The target is a bacterial antibiotic biosynthesis monooxygenase.

Target sequence: MDRKPFTILVGINLKPGYAQEFLALLDDIIEPMRREESFIDVVALQNQDDPDSIVLYETWLDRHEFETVQRKRDYRRAYEERLPQILREPRTITFFDAVRDVRASQPA

Starting nanobody, numbered sequentially along the chain: QVQLVESGGALVQPGGSLRLSCAASGFIEVILAERWYRQAPGKEREWVAGMDRRYGSPSYEDSVKGRFTISRDDARNTVYLQMNSLKPEDTAVYYCNVVSEGEYWGQGTQVTVSS

Predicted structure:
């Protein structure tokens, strides 16, 4: 067992009406991002009571690489340049260990 | 202790097909990802195909898209890579990668595509 997965929650609070543009920006980086060895998955969670409030629930394998390499990837440039213009406040990133991960029982 | 064992690698002619298997032994409670990588001599290991267990969409490197298919047999606890229309540039050692409570790698299986 070489690396242990970790989770981040990324808080994305957009100016009114920018959710579709944000999701399109995210889609542009997903394809190259999903090929990264240290990337596991992302779930974009849209707040049911505020469609311009989104949380990205991401799982990665290497926090140091995430902070020093992954956040600086060239394919993220357009995303990183546009995002400050459509956010109503700076995004947040919080790092977590998964301490419980439980799935419903599934018939074979 | 989880162990991954790849099998199915062989010598095949261009245009041929192979199915690689990755059998997991030991208990895996929650799988986060199942992926295939390959490494040709003198090159870095590269991602080939992956399958996210949370939302289940397979994905592929551009050069193999349409030719390779990743799948899973839950009853056998096995991940497959079906490789069709094989080309000499597909020659590599293929590695299975599973992420759950930790990251696991198999020892690799050799695929050689040659006349």
């Amino acid at each position: 067992m070489d690396r242990k997965p970790f989770t981040i929650l990324v808080g994305i609070n957009l100016k009114p009406g920018y959710a579709q543009e944000f999701l399109a920006l995210l889609d542009d980086i997903i394809e190259p991002m999903r090929r990264e060895e240290s990337f596991i998955d992302v779930v974009a969670l849209q707040n049911q009571d505020d469609p311009d409030s989104i949380v990205l629930y991401e799982t990665w394998l290497d926090r140091h690489e995430f902070e020093t390499v992954q956040r600086k990837r060239d394919y993220r440039r357009a995303y990183e340049e546009r995002l400050p213009q459509i956010l109503r406040e700076p995004r947040t990133i919080t790092f977590f260990d998964a301490v419980r991960d439980v799935r419903a029982s599934q018939p074979a | 202790q989880v162990q991954l064992v790849e099998s199915g690698g062989a010598l095949v002619q261009p245009g041929g097909s192979l199915r690689l298997s990755c059998a997991a032994s030991g208990f895996i409670e929650v799988i986060l990802a199942e992926r295939w990588y390959r490494q040709a001599p003198g090159k870095e290991r590269e991602w080939v195909a992956g399958m996210d267990r949370r939302y289940g969409s397979p994905s592929y490197e551009d050069s193999v898209k349409g030719r390779f298919t990743i799948s899973r047999d839950d009853a056998r606890n096995t991940v497959y890579l079906q490789m069709n229309s094989l080309k000499p540039e597909d020659t590599a050692v293929y590695y299975c990668n599973v992420v759950s409570e930790g990251e696991y790698w198999g020892q690799g299986t050799q695929v050689t595509v040659s006349s």

No binding measurements enter this account; every structure and every effect is a prediction.

## Mutant 1

Three swaps were made in the nanobody: S to T at position 57 in CDR2, and V to K at position 99 and G to R at position 102 in CDR3. The starting design had no reliable placement on the target, so the old residues had no known partners. Predicted affinity was lower. The mutant could not be placed either, leaving no contacts to explain the loss, and the start remained the working design.

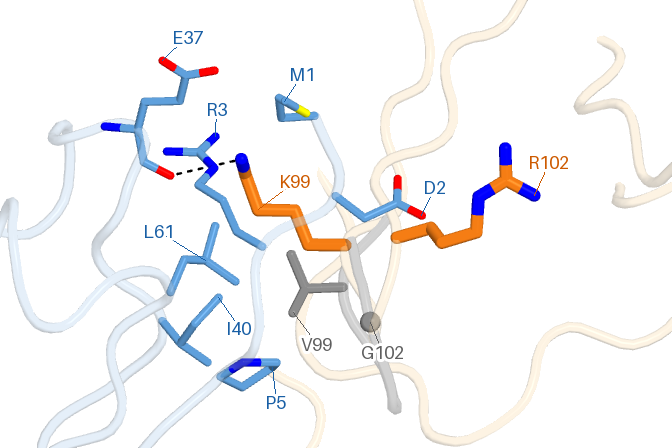
The swaps V to K at position 99 and G to R at position 102 near target R3, P5, E37, I40 and L61, with old side chains gray, new ones orange and target residues blue. Dashes in these pictures mark polar contacts in a single prediction; the discussion ignores those that don't recur across predictions.

## Mutant 2

The swap was L to G at position 32, a CDR1 residue whose contacts were still unknown. It was computed to be unfavorable and was dropped. The binding geometry stayed uncertain, so the leucine could have mattered to either the interface or the loop's own shape.

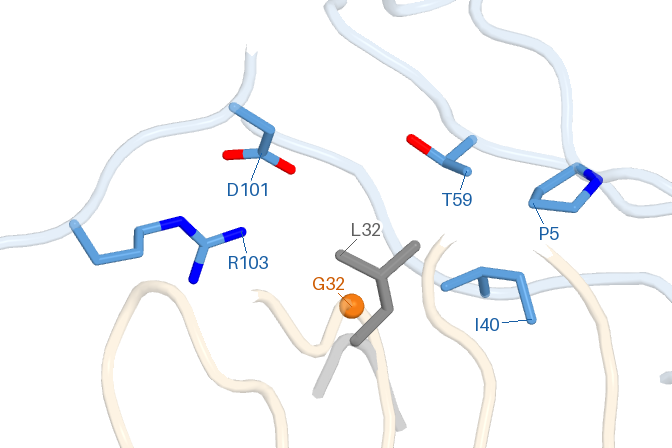
L to G at position 32, with target P5, I40, T59, D101 and R103.

## Mutant 3

Each CDR received a swap: R to G at position 35, S to K at position 59 and E to G at position 103. None of the old residues had an established partner. This mutant was expected to be a weaker binder and was set aside. It too lacked a dependable pose, and no single swap could be blamed.

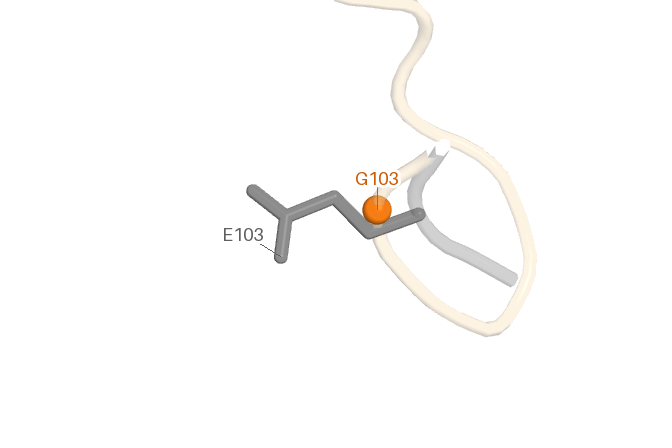
E to G at position 103, with the old binder laid onto the new pose and no target residue close enough to draw.

## Mutant 4

CDR3 took G to W at position 102, where the glycine had no assignable contacts. Predicted binding was stronger, and the mutant became the working design. The nanobody now settled into a credible pose, with W102 resting against R3 and K4 near the target's N-terminus. Arginine and lysine have long hydrocarbon stems beneath their charges, and the broad indole ring probably gave these a surface to lie on.

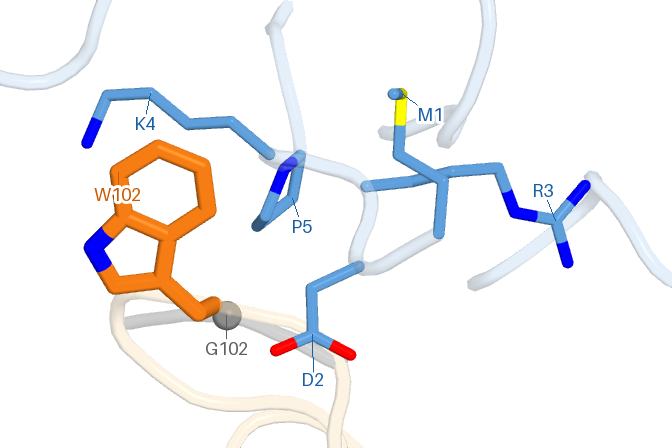
G to W at position 102, with target residues M1 through P5.

## Mutant 5

This mutant combined V to G at position 30, D to N at position 52 and E to D at position 101. In CDR1, V30 had lain against target D101 and R103. In CDR2, D52 had sat near the like-charged target D41, while in CDR3, E101 had formed a salt bridge with target K4.

Predicted affinity rose, and all three swaps were carried forward. N52 hydrogen-bonded to the backbone of target I40, whereas G30 only grazed target R103 and the binder's D101 only brushed target K4 and P5. Relief of the repulsion between two acids may have outweighed the lost contacts, though no swap was tested alone.

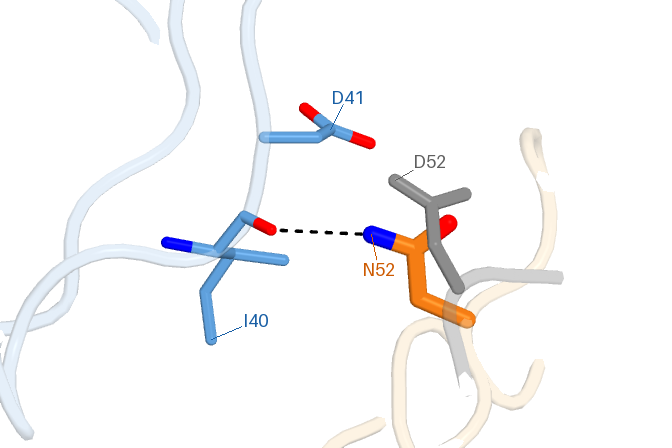
D to N at position 52, with target I40 and D41.

## Mutant 6

Next came N to H at position 52, replacing the asparagine that bonded to the backbone of target I40. The swap was computed to be unfavorable, so N52 stayed. Histidine kept that hydrogen bond and added contact with I40, so the contacts do not account for the result. Its larger, stiffer ring may have fitted less comfortably beside the target strand.

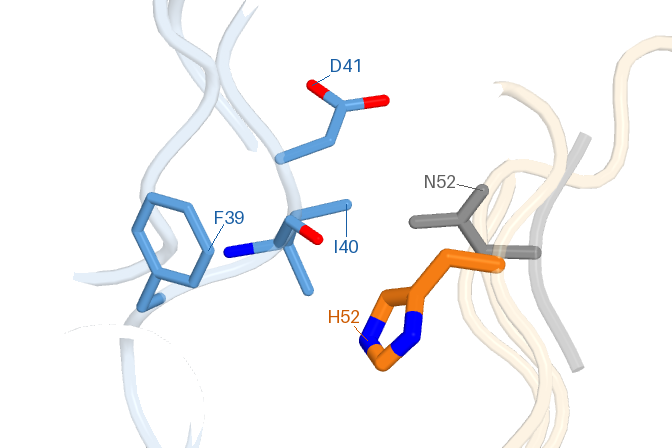
N to H at position 52, with target F39, I40 and D41.

## Mutant 7

The swap Y to F at position 55 removed the hydroxyl from a CDR2 residue with no consistent target contact. Predicted affinity was essentially unchanged, and tyrosine was retained. F55 made only glancing contact with target V42, suggesting that the hydroxyl had been doing little.

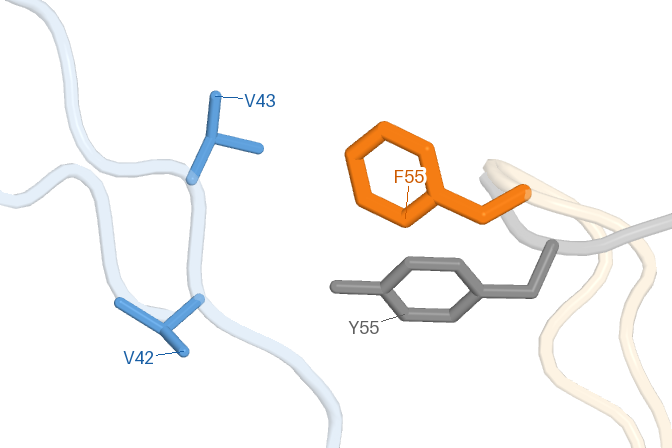
Y to F at position 55, with target V42 and V43.

## Mutant 8

Here the swap was R to G at position 53 in CDR2. The arginine had hydrogen-bonded to target Y57 and formed a salt bridge with target D101, but it had also pressed against the positively charged target R103.

The mutant was expected to be a stronger binder and took over as the working design. G53 used its backbone to hydrogen-bond with target R103. Removing a bulky positive neighbor probably let that arginine approach the loop, which shows how a side chain with several attractive contacts can still carry a net cost.

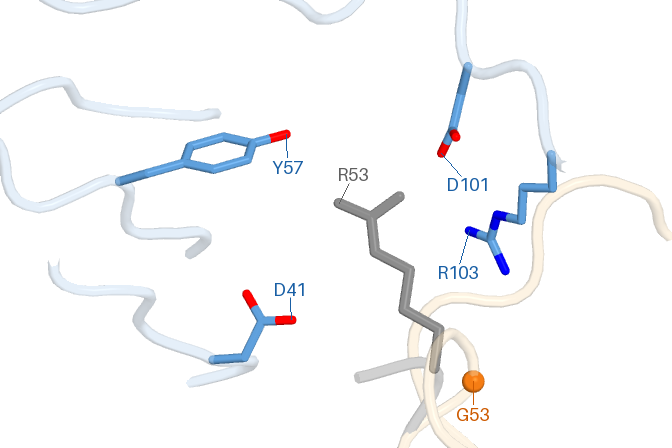
R to G at position 53, with target D41, Y57, D101 and R103.

## Mutant 9

Three acids were introduced: G to D at position 30, R to E at position 54 and S to D at position 59. G30 had lightly touched target D101 and R103, and S59 had skimmed the target's helical R34. R54 had formed a salt bridge with target D101 while lying against the like-charged target R103.

Predicted binding weakened, and the swaps were discarded. D30 remained marginal, and E54 traded the salt bridge for a hydrogen bond to target Q106. D59 paired with target R34 but came near the acidic target E31. Although N52 regained its bond to target I40, the backbones of binder I31 and G53 both lost theirs to target R103. Disruption of that patch plausibly cost more than the new contacts supplied.

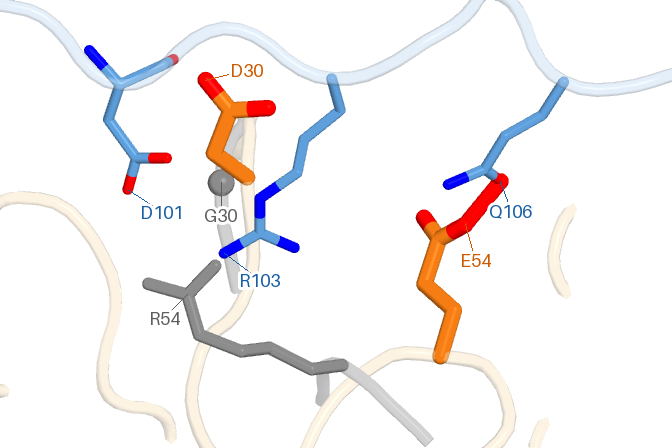
R to E at position 54 and G to D at position 30, with the old binder laid onto the new pose beside target D101, R103 and Q106.

## Mutant 10

The swaps were S to R at position 59, V to S at position 99 and E to I at position 103. S59 had been just within reach of target R34, while V99 had nestled among target P5, I40 and L61. E103 had lain against target R3 and L61, holding R3 through both a salt bridge and a backbone-to-backbone hydrogen bond, though it was near the acidic target E37.

Predicted affinity was far lower, and the working design stood. The mutant had no trustworthy pose. It had lost a hydrophobic anchor and a charge pair, and may have set an arginine against target R34; any of these could have contributed.

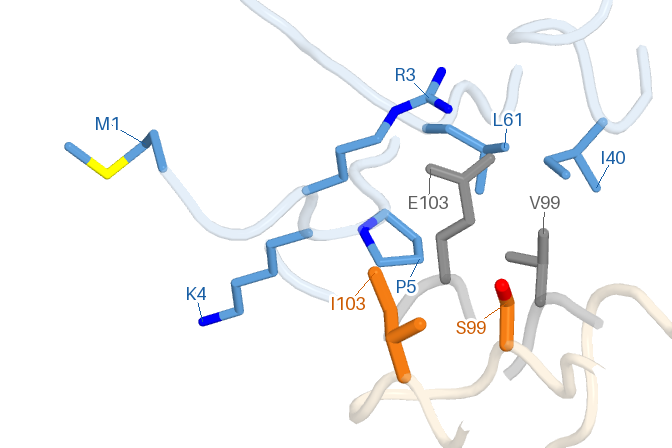
E to I at position 103 and V to S at position 99, with target R3, P5, I40 and L61 among the residues drawn.

## Mutant 11

In CDR1, E to M at position 29 replaced a residue with no lasting target contact. The swap was computed to be unfavorable and was not kept. M29 found no partner either. Elsewhere, binder L32 gained contact with target T59 and binder E103 moved away from target E37, but neither shift explains the loss.

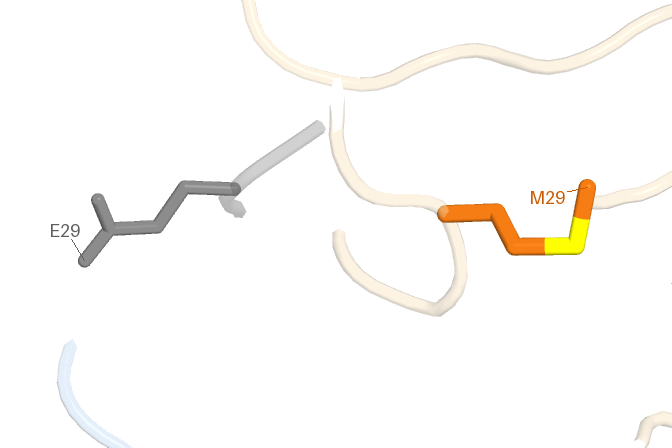
E to M at position 29, with the old binder laid onto the new pose and no target residue near enough to show.

## Mutant 12

The swap W to G at position 102 removed the ring that lay across target D2, R3 and K4. Predicted binding was weaker, so tryptophan stayed. Glycine managed only faint contact with target R3 and P5, and easing a repulsion between binder R35 and target R3 did not compensate. Together with mutant 4, this suggested that the ring's coverage of the target's N-terminus was useful in itself.

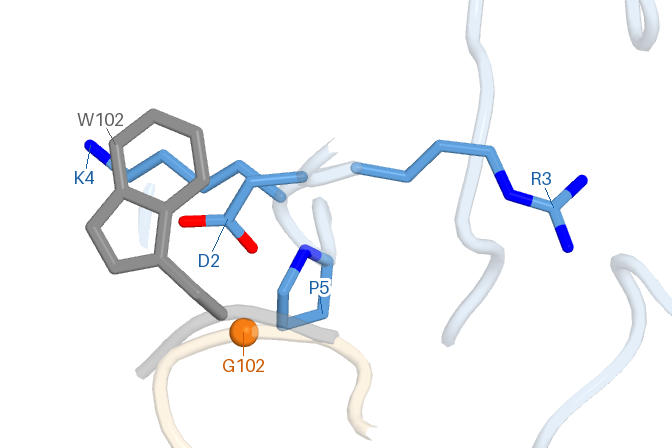
W to G at position 102, with target D2, R3, K4 and P5.

## Mutant 13

This mutant carried S to V at position 59, where serine had only grazed target R34. It was expected to be a weaker binder and was rejected. Valine made fuller contact with R34, but binder G53 lost its backbone bond to target R103. The branched side chain may have nudged CDR2 out of position, so that extra contact here came at a cost elsewhere.

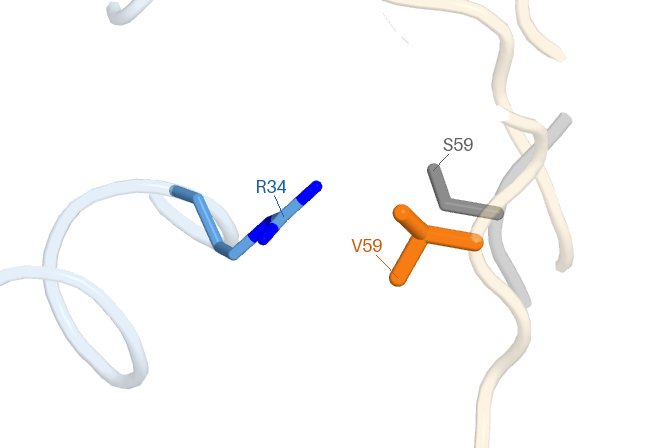
S to V at position 59, with target R34.

## Mutant 14

G to D at position 30 was paired with E to P at position 103. G30 had sat at the fringe of target D101 and R103, while E103 had gripped target R3 by side chain and backbone and touched target L61.

The pair was computed to be strongly unfavorable and was dropped. No reliable pose remained. Proline has neither a negative charge nor a backbone NH, so it could have broken both links to R3. D30 had also appeared in mutant 9, however, and may have shared the blame.

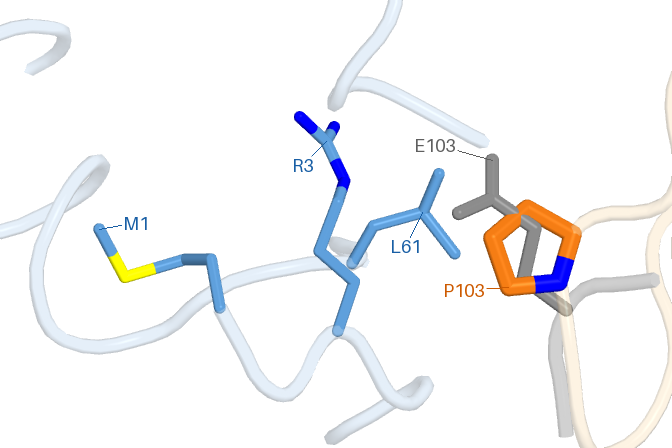
E to P at position 103, with target M1, R3 and L61.

## Mutant 15

The swap I to V at position 31 shortened a CDR1 residue whose backbone hydrogen-bonded to target R103. Predicted affinity stayed about level, and isoleucine was retained. V31 made the same bond, as one would expect when a contact runs through the main chain and the side chains are so similar.

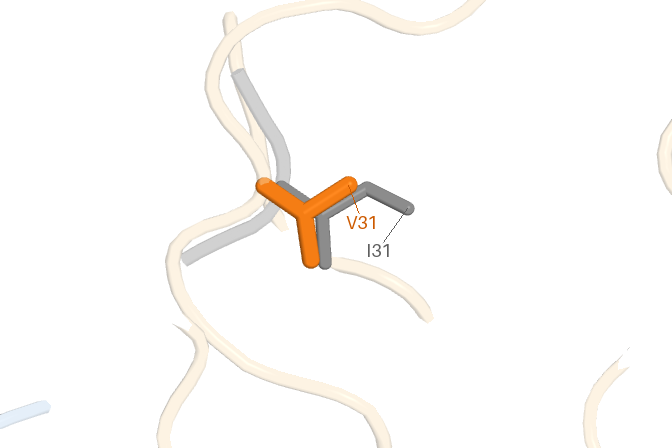
I to V at position 31, with no target residue close enough to draw.

## Mutant 16

Y to F at position 55 was tried again, now that the tyrosine lightly touched V43 on a target strand. The swap was computed to be neutral, and Y55 stayed. Phenylalanine sat more fully against V43, but the two rings appeared interchangeable here.

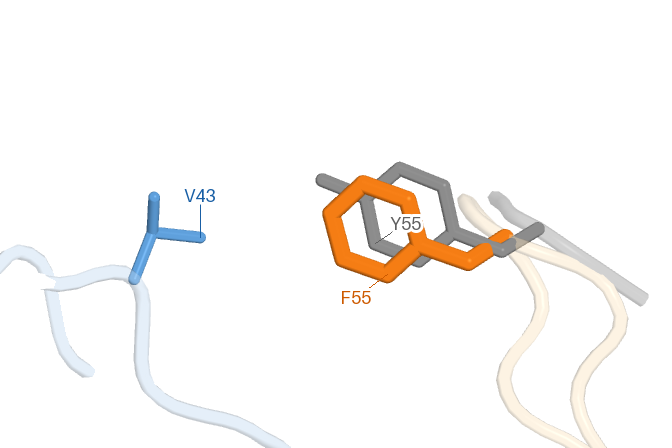
Y to F at position 55, with target V43.

## Mutant 17

Two swaps came together: P to K at position 58 in CDR2 and S to G at position 100 in CDR3. P58 had no regular target partner, and S100 had just brushed target P5.

Predicted binding was stronger, making this the working design. K58 remained out of contact and G100 still only brushed P5. However, the backbone of binder D101 gained a hydrogen bond to target K4, and binder R35 no longer sat near the like-charged target R3. Glycine's flexibility may have let CDR3 settle, although a contribution from K58 could not be excluded.

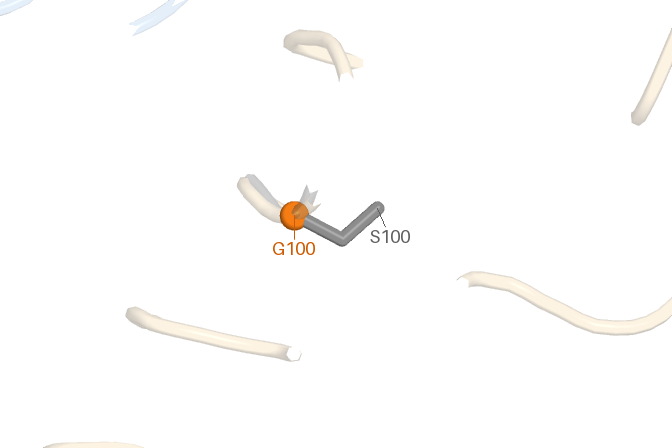
S to G at position 100, with no target residue within drawing range.

## Mutant 18

The swaps were E to M at position 29, A to L at position 33 and G to S at position 100. E29 had no steady partner, A33 in CDR1 had fitted against target I40, and G100 had skimmed target P5.

This mutant was expected to be a much weaker binder and was discarded. M29 and S100 changed little locally, but L33 lost I40 and merely grazed target F39. Binder R35 lost its bond to the F39 backbone, and framework residues Y37 and W105 came off target E37. New contacts from binder L32 to target I40 and T59, and from binder R54 to target D41, did not make up for this. Leucine may have been too large and shifted the pose, though M29 had already been unfavorable alone and S100 undid part of mutant 17.

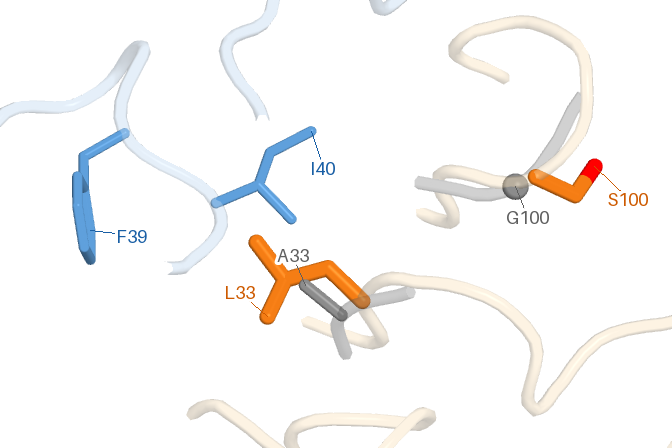
A to L at position 33 and G to S at position 100, with target F39 and I40.

## What the predictions favor

The best design overall was mutant 17, which carried G30, N52, G53, K58, G100, D101 and W102. Its predicted affinity was far higher than that of the start, although its modelled interface was only moderately certain.

Final sequence: QVQLVESGGALVQPGGSLRLSCAASGFIEGILAERWYRQAPGKEREWVAGMNGRYGSKSYEDSVKGRFTISRDDARNTVYLQMNSLKPEDTAVYYCNVVGDWEYWGQGTQVTVSS

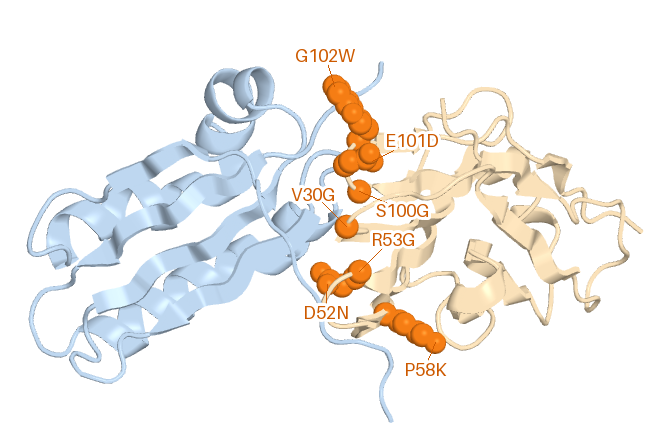
The whole final complex, with the target pale blue, the binder pale orange and side chains that differ from the start as orange spheres.

Along the target's N-terminus, the predictions favored a large aromatic at binder position 102, the best-supported choice because it was tested alone in both directions. Beside it, the models placed an acid at 103 on target R3 and a compact hydrophobic residue at 99 among target P5, I40 and L61. A small residue at 33 covered I40, while binder R35, Y37, R45 and W105 gathered around target E37. Positions 33, 35, 99 and 103 were changed only in combinations, so their needs remain inferences, and the framework contacts went untested.

In CDR2, the predictions favored neutral asparagine at 52, which ended up bonded to target D41, and glycine at 53, which joined the backbone of binder I31 in holding target R103. Binder R54 paired with target D101. Position 55 accepted Y or F, and position 31 accepted I or V.

The choices to avoid were arginine at 53, histidine at 52, valine at 59, methionine at 29 and glycine at 32 or 102. More tentatively, the predictions argued against an acid at 52, bulk at 33, a polar residue at 99 and removing the acid at 103.